A flat protein surface poses an awkward chemical problem: a binder has to cover exposed nonpolar groups while leaving the neighbouring charges and backbone amides with partners, or with water. The site here, on a Gp37 family protein from Desulfovibrionaceae, is largely a face of strands, where small residues lie among aromatic and charged ones. The binder is a helical miniprotein of 64 residues. Every structure here is a model, and the effects on binding are predictions made by scoring those modelled interfaces, with nothing measured.

Target: MATTNEILAAVRERLATLPLAAELWPEHHEKYRLNHPLGAALVGYAGARFGDAKDVGICIQERDMVIPVILCFRQLNGPNGAIDMLDRVRTLLLGFAPPDCDKILLQAEKFAGEEDRVWWYQLDVACRTMAVEDAEEEDGPVLTHLNYEEQPL

Starting binder: MSEEELERVLAFLREMLEFFEEQGDQKAAAFARLLILMYEVGNADGARPMYEGLVKEYEEKKRQ

The predicted pose of the binder on its target:
């Protein structure tokens, strides 16, 4: 199964096909500076929720990741402005399947504000994958039917 | 984390978010929104050091 980092990198790489700086979320947000002439898309990771176990033999759960994408652009309106780029980012991400994931679905889209003539938007997306037991041991749990072996005739 | 404790943390995060938005600090506002998402998906342990850091940033900025 693809790692969290591999999944986030795939989202970043898909966004990098647009005329913007596609980056992962900065470790020190207060030091972030927009260097691209148009704008940037910053890919974060908020965490995931896990579903019930799906399998009897191997532990498998659905894993629903929440991935905020922060957009910041030097123009609001017109071609290559924040609104235009938000439309293009949304189109790129909706239905995109990162490695070992279902297709991305959208969760929320909001105007975040303006700072020093840079316009900020946020697009939250959901990405479902699977969490799978990591053990490949030959002497793992007794594989078979303990319940059947313990039942009286 | 209790549901009451979670509600208090989220309420304070929204207070800080509003403050940073009013100040025009979009980087801090974006960070506050990330923390809200982290707590909402149940990632309190991952969020806690970041939350404490934002509280410190908020308190410092309010004094000025």
């Amino acid at each position: 199964m693809a790692t969290t980092n591999e999944i986030l990198a795939a989202v970043r790489e898909r966004l990098a096909t647009l005329p913007l700086a596609a980056e992962l979320w900065p470790e020190h947000h207060e030091k972030y500076r927009l260097n691209h002439p148009l704008g940037a898309a910053l890919v974060g990771y908020a965490g995931a929720r896990f579903g019930d176990a799906k399998d009897v033999g191997i532990c498998i759960q659905e894993r629903d990741m929440v991935i905020p994408v922060i957009l910041c652009f030097r123009q609001l309106n017109g071609p290559n402005g924040a609104i235009d780029m938000l439309d293009r980012v949304r189109t790129l991400l909706l239905g995109f399947a990162p490695p070992d994931c279902d297709k991305i679905l959208l969760q929320a889209e909001k105007f975040a504000g303006e700072e020093d003539r840079v316009w900020w938007y946020q697009l939250d997306v959901a990405c479902r994958t699977m969490a799978v037991e990591d053990a490949e041991e030959e002497d793992g749990p007794v594989l078979t039917h303990l319940n059947y072996e313990e039942q009286p005739l | 984390m209790s549901e009451e404790e979670l509600e208090r943390v989220l309420a304070f995060l929204r207070e800080m978010l509003e403050f940073f938005e009013e100040q025009g600090d979009q980087k801090a506002a974006a960070f506050a929104r990330l923390l809200i998402l982290m707590y909402e998906v149940g990632n309190a342990d991952g969020a806690r050091p970041m939350y404490e850091g934002l509280v410190k940033e908020y308190e410092e900025k309010k004094r000025q």

The binder's second helix lies across the site. Its first turns meet the target's A112 to E115 stretch, W120 and H29, its middle covers target W25, A46 and P68, and its far end reaches target G47, R49 and V66. Each mutant is built on the best design so far, the incumbent, and compared with it. Mutations are always in the binder.

The first mutant combines L37->T and V41->Q, and it ranks far worse than the starting design. L37 packs on target P68, and V41 on target G47 and V66. The mutant cannot be placed on the target with confidence, so its contacts are unknown. Both replacements are more polar and plausibly cover this nonpolar patch less well, though their effects cannot be separated.

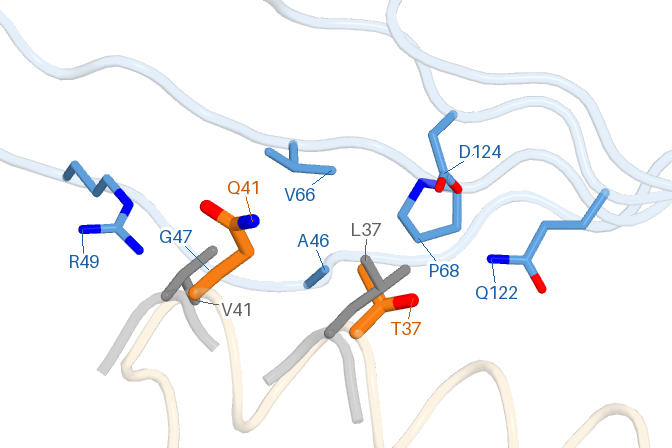
L37->T and V41->Q near target G47, V66 and P68, with old side chains in gray, new ones in orange and target residues in blue. In every panel, a dashed line is a polar contact in that particular model; the text goes by what most predictions agree on, which may be fewer bonds.

Q26->I together with K27->T scores far below the incumbent. Q26 lies against target G113, E114, E115 and W120, and its backbone hydrogen-bonds to E115. K27 packs on target H29, E30, Y32 and W120 and forms a salt bridge with E115. No reliable pose emerges for the mutant. It gives up a positive charge and puts two beta-branched residues into a helix, and either could be costly.

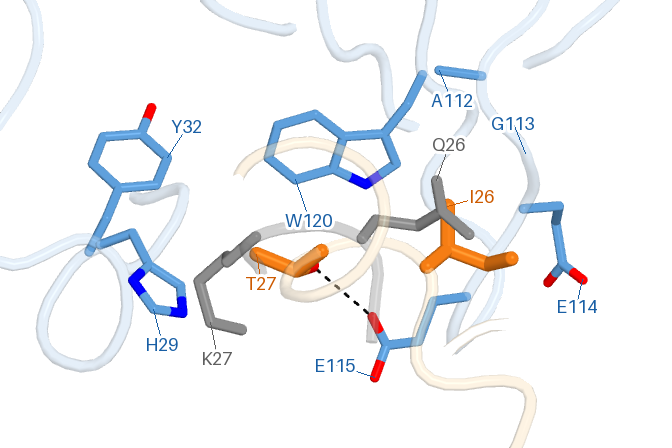
Q26->I and K27->T beside target H29, Y32, E115 and W120.

With A28->I, the design ranks far worse. The alanine only grazes target H29, and the mutant's placement is uncertain, so contacts explain little. A larger side chain may crowd the histidine or disturb the binder's own packing.

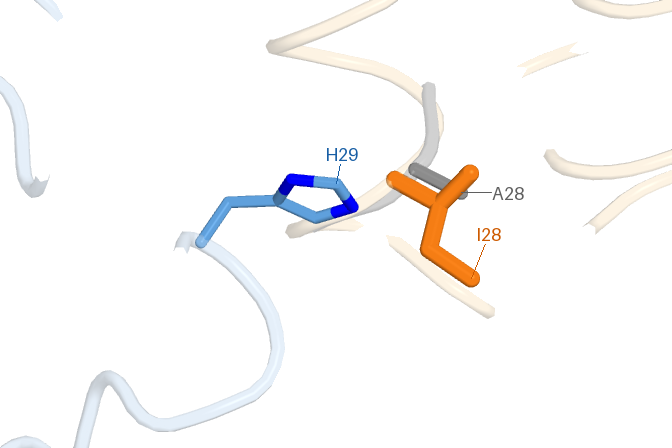
A28->I next to target H29.

Next come D25->R and K27->W, a pair that ranks worse. Binder D25, in the loop before the second helix, sits near the like charge of target E115, so arginine looks reasonable on paper. Tryptophan, however, cannot replace the salt bridge that K27 makes to that glutamate. With no dependable model of the complex, the effect of the arginine itself stays unknown.

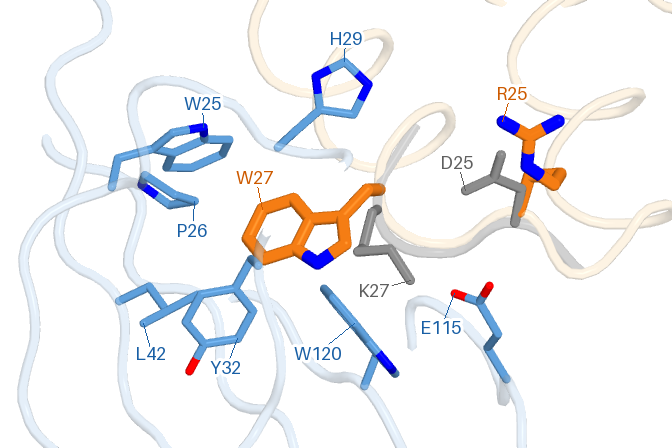
D25->R and K27->W among target W25, H29, Y32, E115 and W120.

L34->S scores below the incumbent. The leucine, in the middle of the helix, rests on target W25 and A46, while the serine mutant finds no convincing position on the target. A short hydroxyl side chain presumably leaves that nonpolar surface poorly covered.

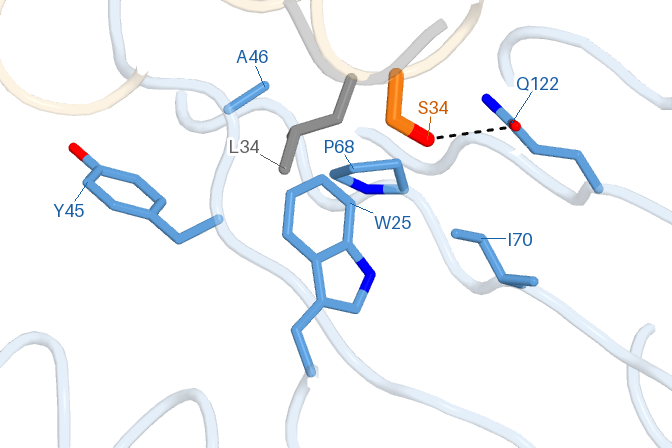
L34->S facing target W25, A46 and P68.

The mutant carrying Q26->E ranks worse, and its docking is too uncertain to interpret. Glutamate has nearly the shape of glutamine, which points to charge as the likely cause: this position lies against target E114 and E115, with binder D25 next door.

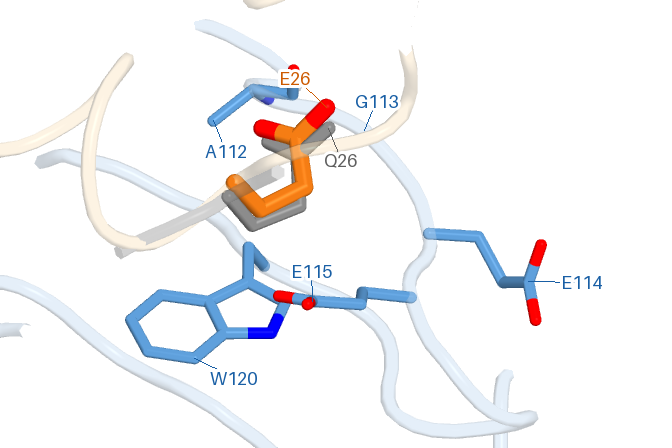
Q26->E alongside target E114, E115 and W120.

Pairing Q26->H with R33->I puts the score far below the incumbent's. R33 packs on target A112 and Q122 and hydrogen-bonds to the backbone of A112, a bond that an isoleucine side chain cannot make. Histidine, meanwhile, brings a rigid ring to where a flexible glutamine follows the target strand. The mutant has no trustworthy pose, and the loss cannot be assigned to either change.

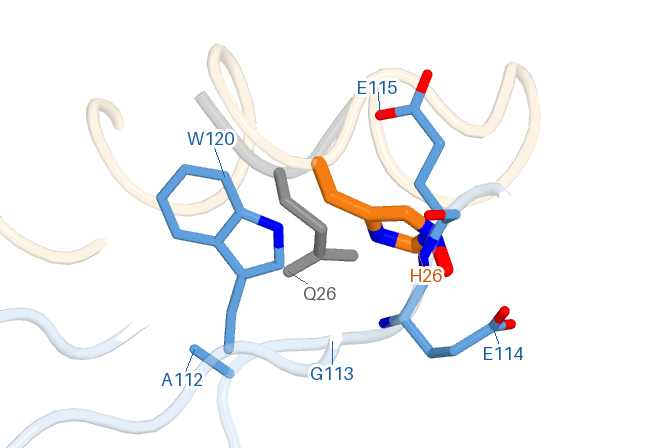
Q26->H against target G113, E114, E115 and W120.

L54->F ranks better and becomes the incumbent. The leucine, on the third helix, has no consistent contact with the target, and the phenylalanine just brushes target H29. So light a touch hardly explains the gain. The ring may instead help to pack the third helix against the second.

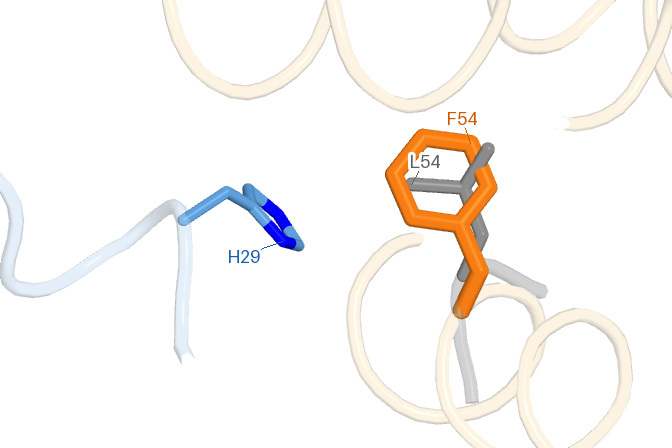
L54->F near target H29.

On that background, F31->Q scores far above the incumbent and is carried forward. In the L54->F design, F31 packs on target H29. Glutamine keeps that contact and adds a hydrogen bond to target W25, although binder L34 loses its packing on the same tryptophan. Both target rings contain nitrogen, and an amide can plausibly meet their polar edges in a way that a phenyl ring cannot.

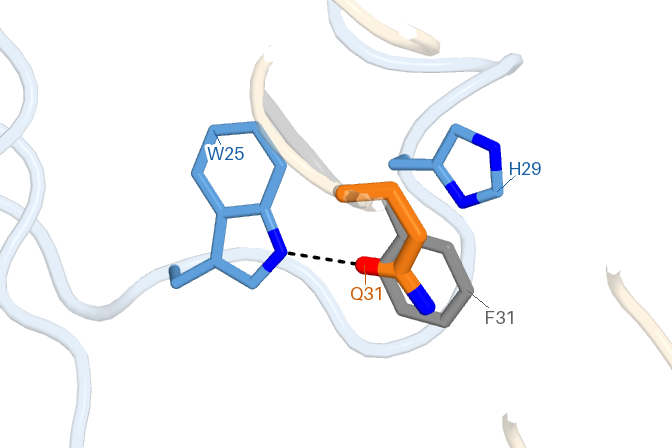
F31->Q with target W25 and H29.

A30->I, made with F54 and Q31 in place, ranks far worse. Alanine packs on target W25 and I70, and isoleucine extends this to target A112 and W120. Other contacts shift as well. Binder Q26 gains a hydrogen bond to the backbone of target E114, L34 trades target A46 for W25 and P68, and R33 comes away from target Q122. My reading is that the extra bulk changes how the helix sits, so touching more of the target does not amount to a better fit.

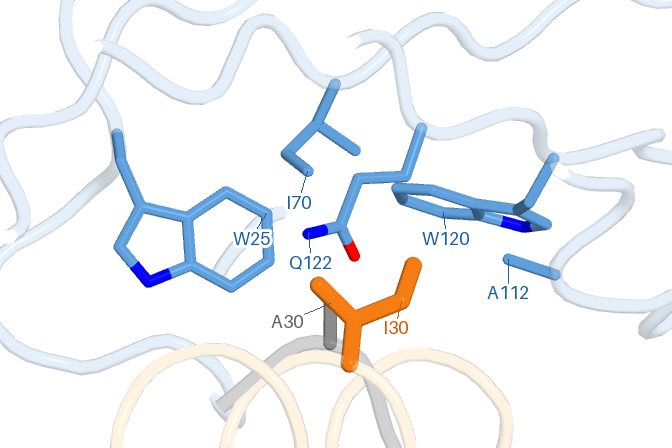
A30->I among target W25, I70, A112 and W120.

For A28->L the score falls far below the incumbent's. The alanine's light contact with target H29 gives way to a complex that cannot be modelled with any assurance. Leucine is comfortable in helices, so the outcome it shares with isoleucine suggests that size matters here more than beta-branching.

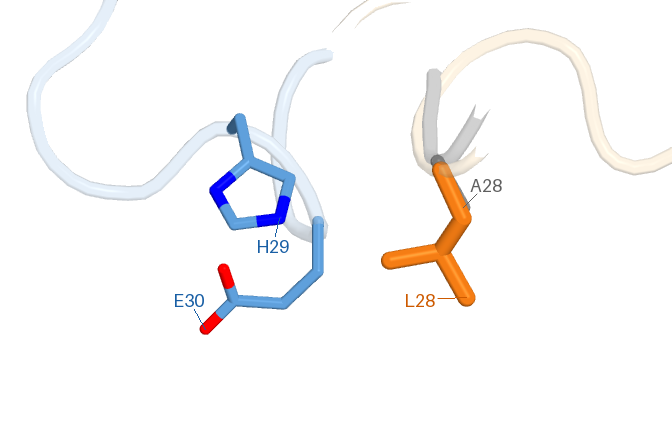
A28->L beside target H29 and E30.

L34->F ranks far worse. The incumbent's leucine packs on target A46, whereas the ring spreads over target W25, G44, Y45, A46 and P68. The added contacts do not themselves account for the drop. Taken with the serine result, it suggests a space of limited size, which needs filling but cannot comfortably take an aromatic ring.

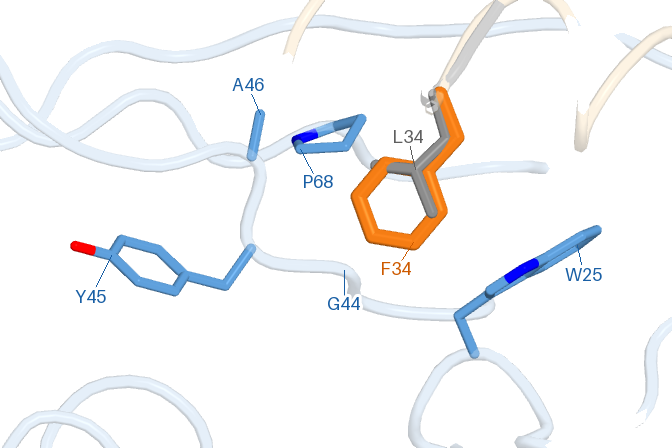
L34->F against target W25, G44, Y45, A46 and P68.

A mutant with both G24->E and E40->I scores far below the incumbent. G24 sits in the loop, just within reach of target E114 and E115, and E40 hydrogen-bonds through its backbone to target R49. The mutant's binding mode is unresolved. One change adds acid near an acidic patch and removes a flexible glycine, while the other removes acid near an arginine, so either might be responsible.

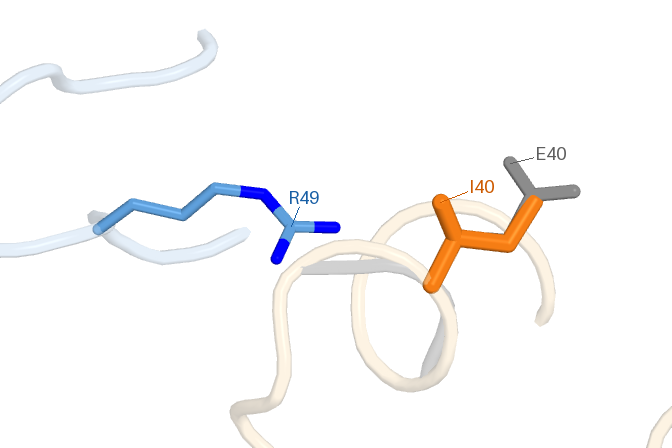
E40->I near target R49, with the mutant laid onto the earlier design's pose.

Q26->M with G53->E ranks better, and both mutations join F54 and Q31 in the incumbent. Methionine keeps the glutamine's packing on target G113, E114, E115 and W120, preserves the backbone hydrogen bond to E115, and also reaches target A112. An uncharged, flexible chain seems well suited to lying along this strand. Position 53 makes no steady target contact before or after, but replacing a glycine could stabilize the third helix. Neither mutation is tested alone, so the credit belongs to the pair.

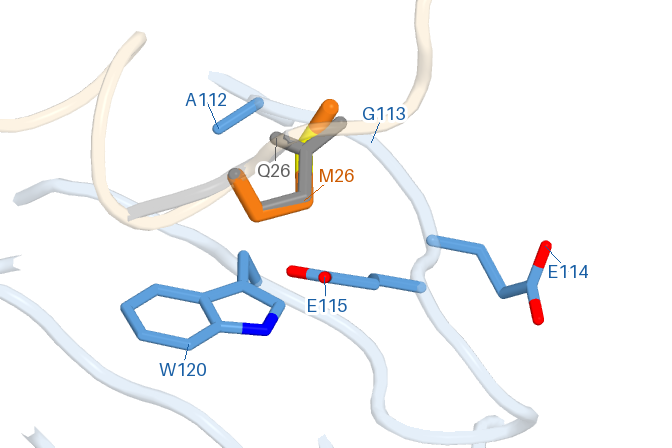
Q26->M along target A112, G113, E114, E115 and W120.

V41->K scores far below this new incumbent. Valine here packs on target G47, A48 and R49. Lysine packs on target V66 instead and brings its positive charge close to R49. Binder L37 picks up target A46, but binder N43 loses its hydrogen bond to the backbone of that residue. Repulsion and the loss of a compact nonpolar fit probably both contribute.

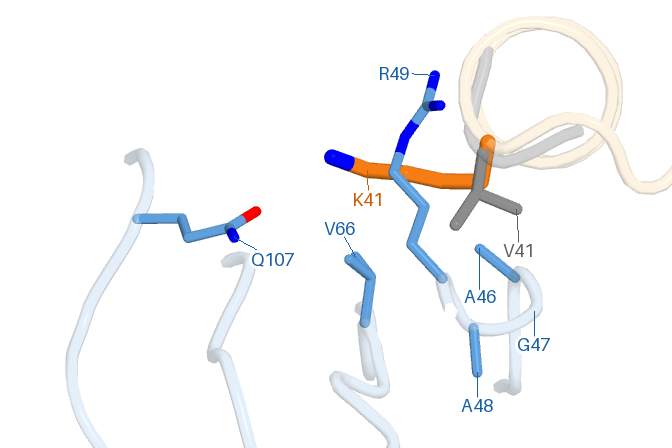
V41->K near target G47, A48, R49 and V66.

Reversing a charge with R33->D gives a design that ranks worse. The arginine packs on target A112 and Q122, despite lying near the like charge of target K110. Aspartate forms a salt bridge with K110 but loses that packing. The long side chain's coverage appears to be worth more than an ion pair, perhaps because water competes well for both charges.

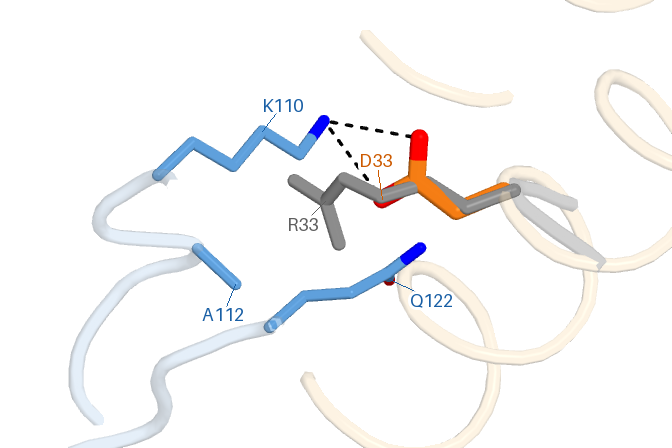
R33->D with target K110, A112 and Q122.

L34->V scores below the incumbent. Leucine in this design packs on target W25 and A46, while valine only skims target W25, P68 and I70. Binder K27 also rearranges, gaining hydrogen bonds to the backbones of target E30 and Y32 but losing its packing on E30 and its salt bridge with E115, and binder F54 settles against target H29. Valine is evidently nonpolar enough but seems too short, in keeping with a position that is particular about size.

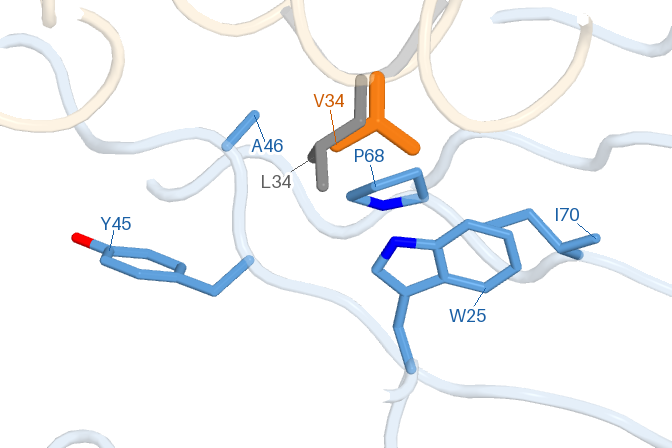
L34->V facing target W25, A46, P68 and I70.

With V41->E, the mutant ranks worse. Glutamate forms a salt bridge with target R49 and packs on target V66, giving up the valine's packing on G47, A48 and R49. Binder R33 also no longer lies close to target K110, yet these electrostatic gains are not enough. The drop is smaller than with lysine, as the neighbouring arginine would suggest, but both results imply that a compact nonpolar group suits this spot better than either charge.

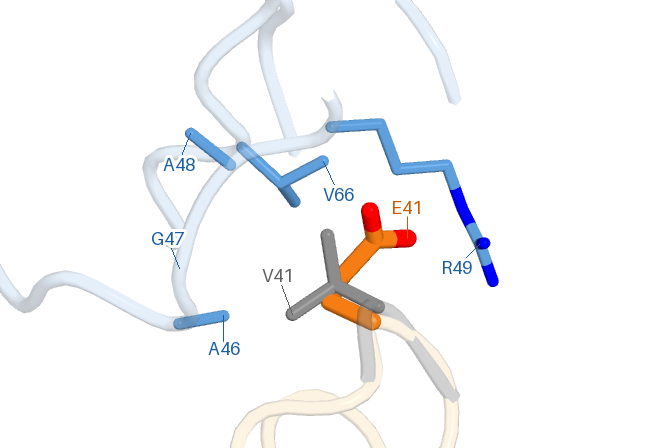
V41->E near target G47, A48, R49 and V66.

The best design overall carries Q26->M, F31->Q, G53->E and L54->F. It ranks far better than the start, and its interface is predicted with confidence.

Final binder: MSEEELERVLAFLREMLEFFEEQGDMKAAAQARLLILMYEVGNADGARPMYEEFVKEYEEKKRQ

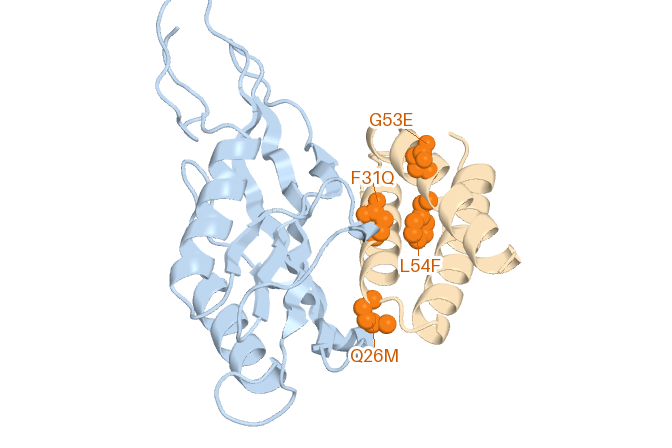
The whole final complex, with the target in pale blue, the binder in pale orange and the side chains that differ from the start as orange spheres.

For this target, the predictions favor a helix that sits close to the strands, with side chains matched to the available space. Along its nonpolar face they favor alanine at binder position 30 against target W25 and I70, leucine at 34 on W25 and A46, and valine at 41 on G47 to R49. Binder L37 and M38 complete that face over target V66, P68 and A46, though neither is varied alone. The clearest predicted gain comes from glutamine at 31, which hydrogen-bonds to target W25 while packing on H29. Phenylalanine at 54 helps for less obvious reasons.

Near the start of the helix, the models favor a flexible, uncharged residue at 26, with methionine supported only in company with E53. They retain K27 for its packing and its salt bridge to target E115, although it too is only changed in pairs, and they prefer the long R33 over target A112 and Q122. Hydrogen bonds from binder E40, N43 and E57 to target R49, A46 and H29, respectively, round out the modelled interface. The predictions argue against added bulk at 28 or 30, a smaller or aromatic residue at 34, an acid at 26, and either charge at 41. At both 33 and 41, a salt bridge gained at the expense of existing packing is predicted to be a poor trade.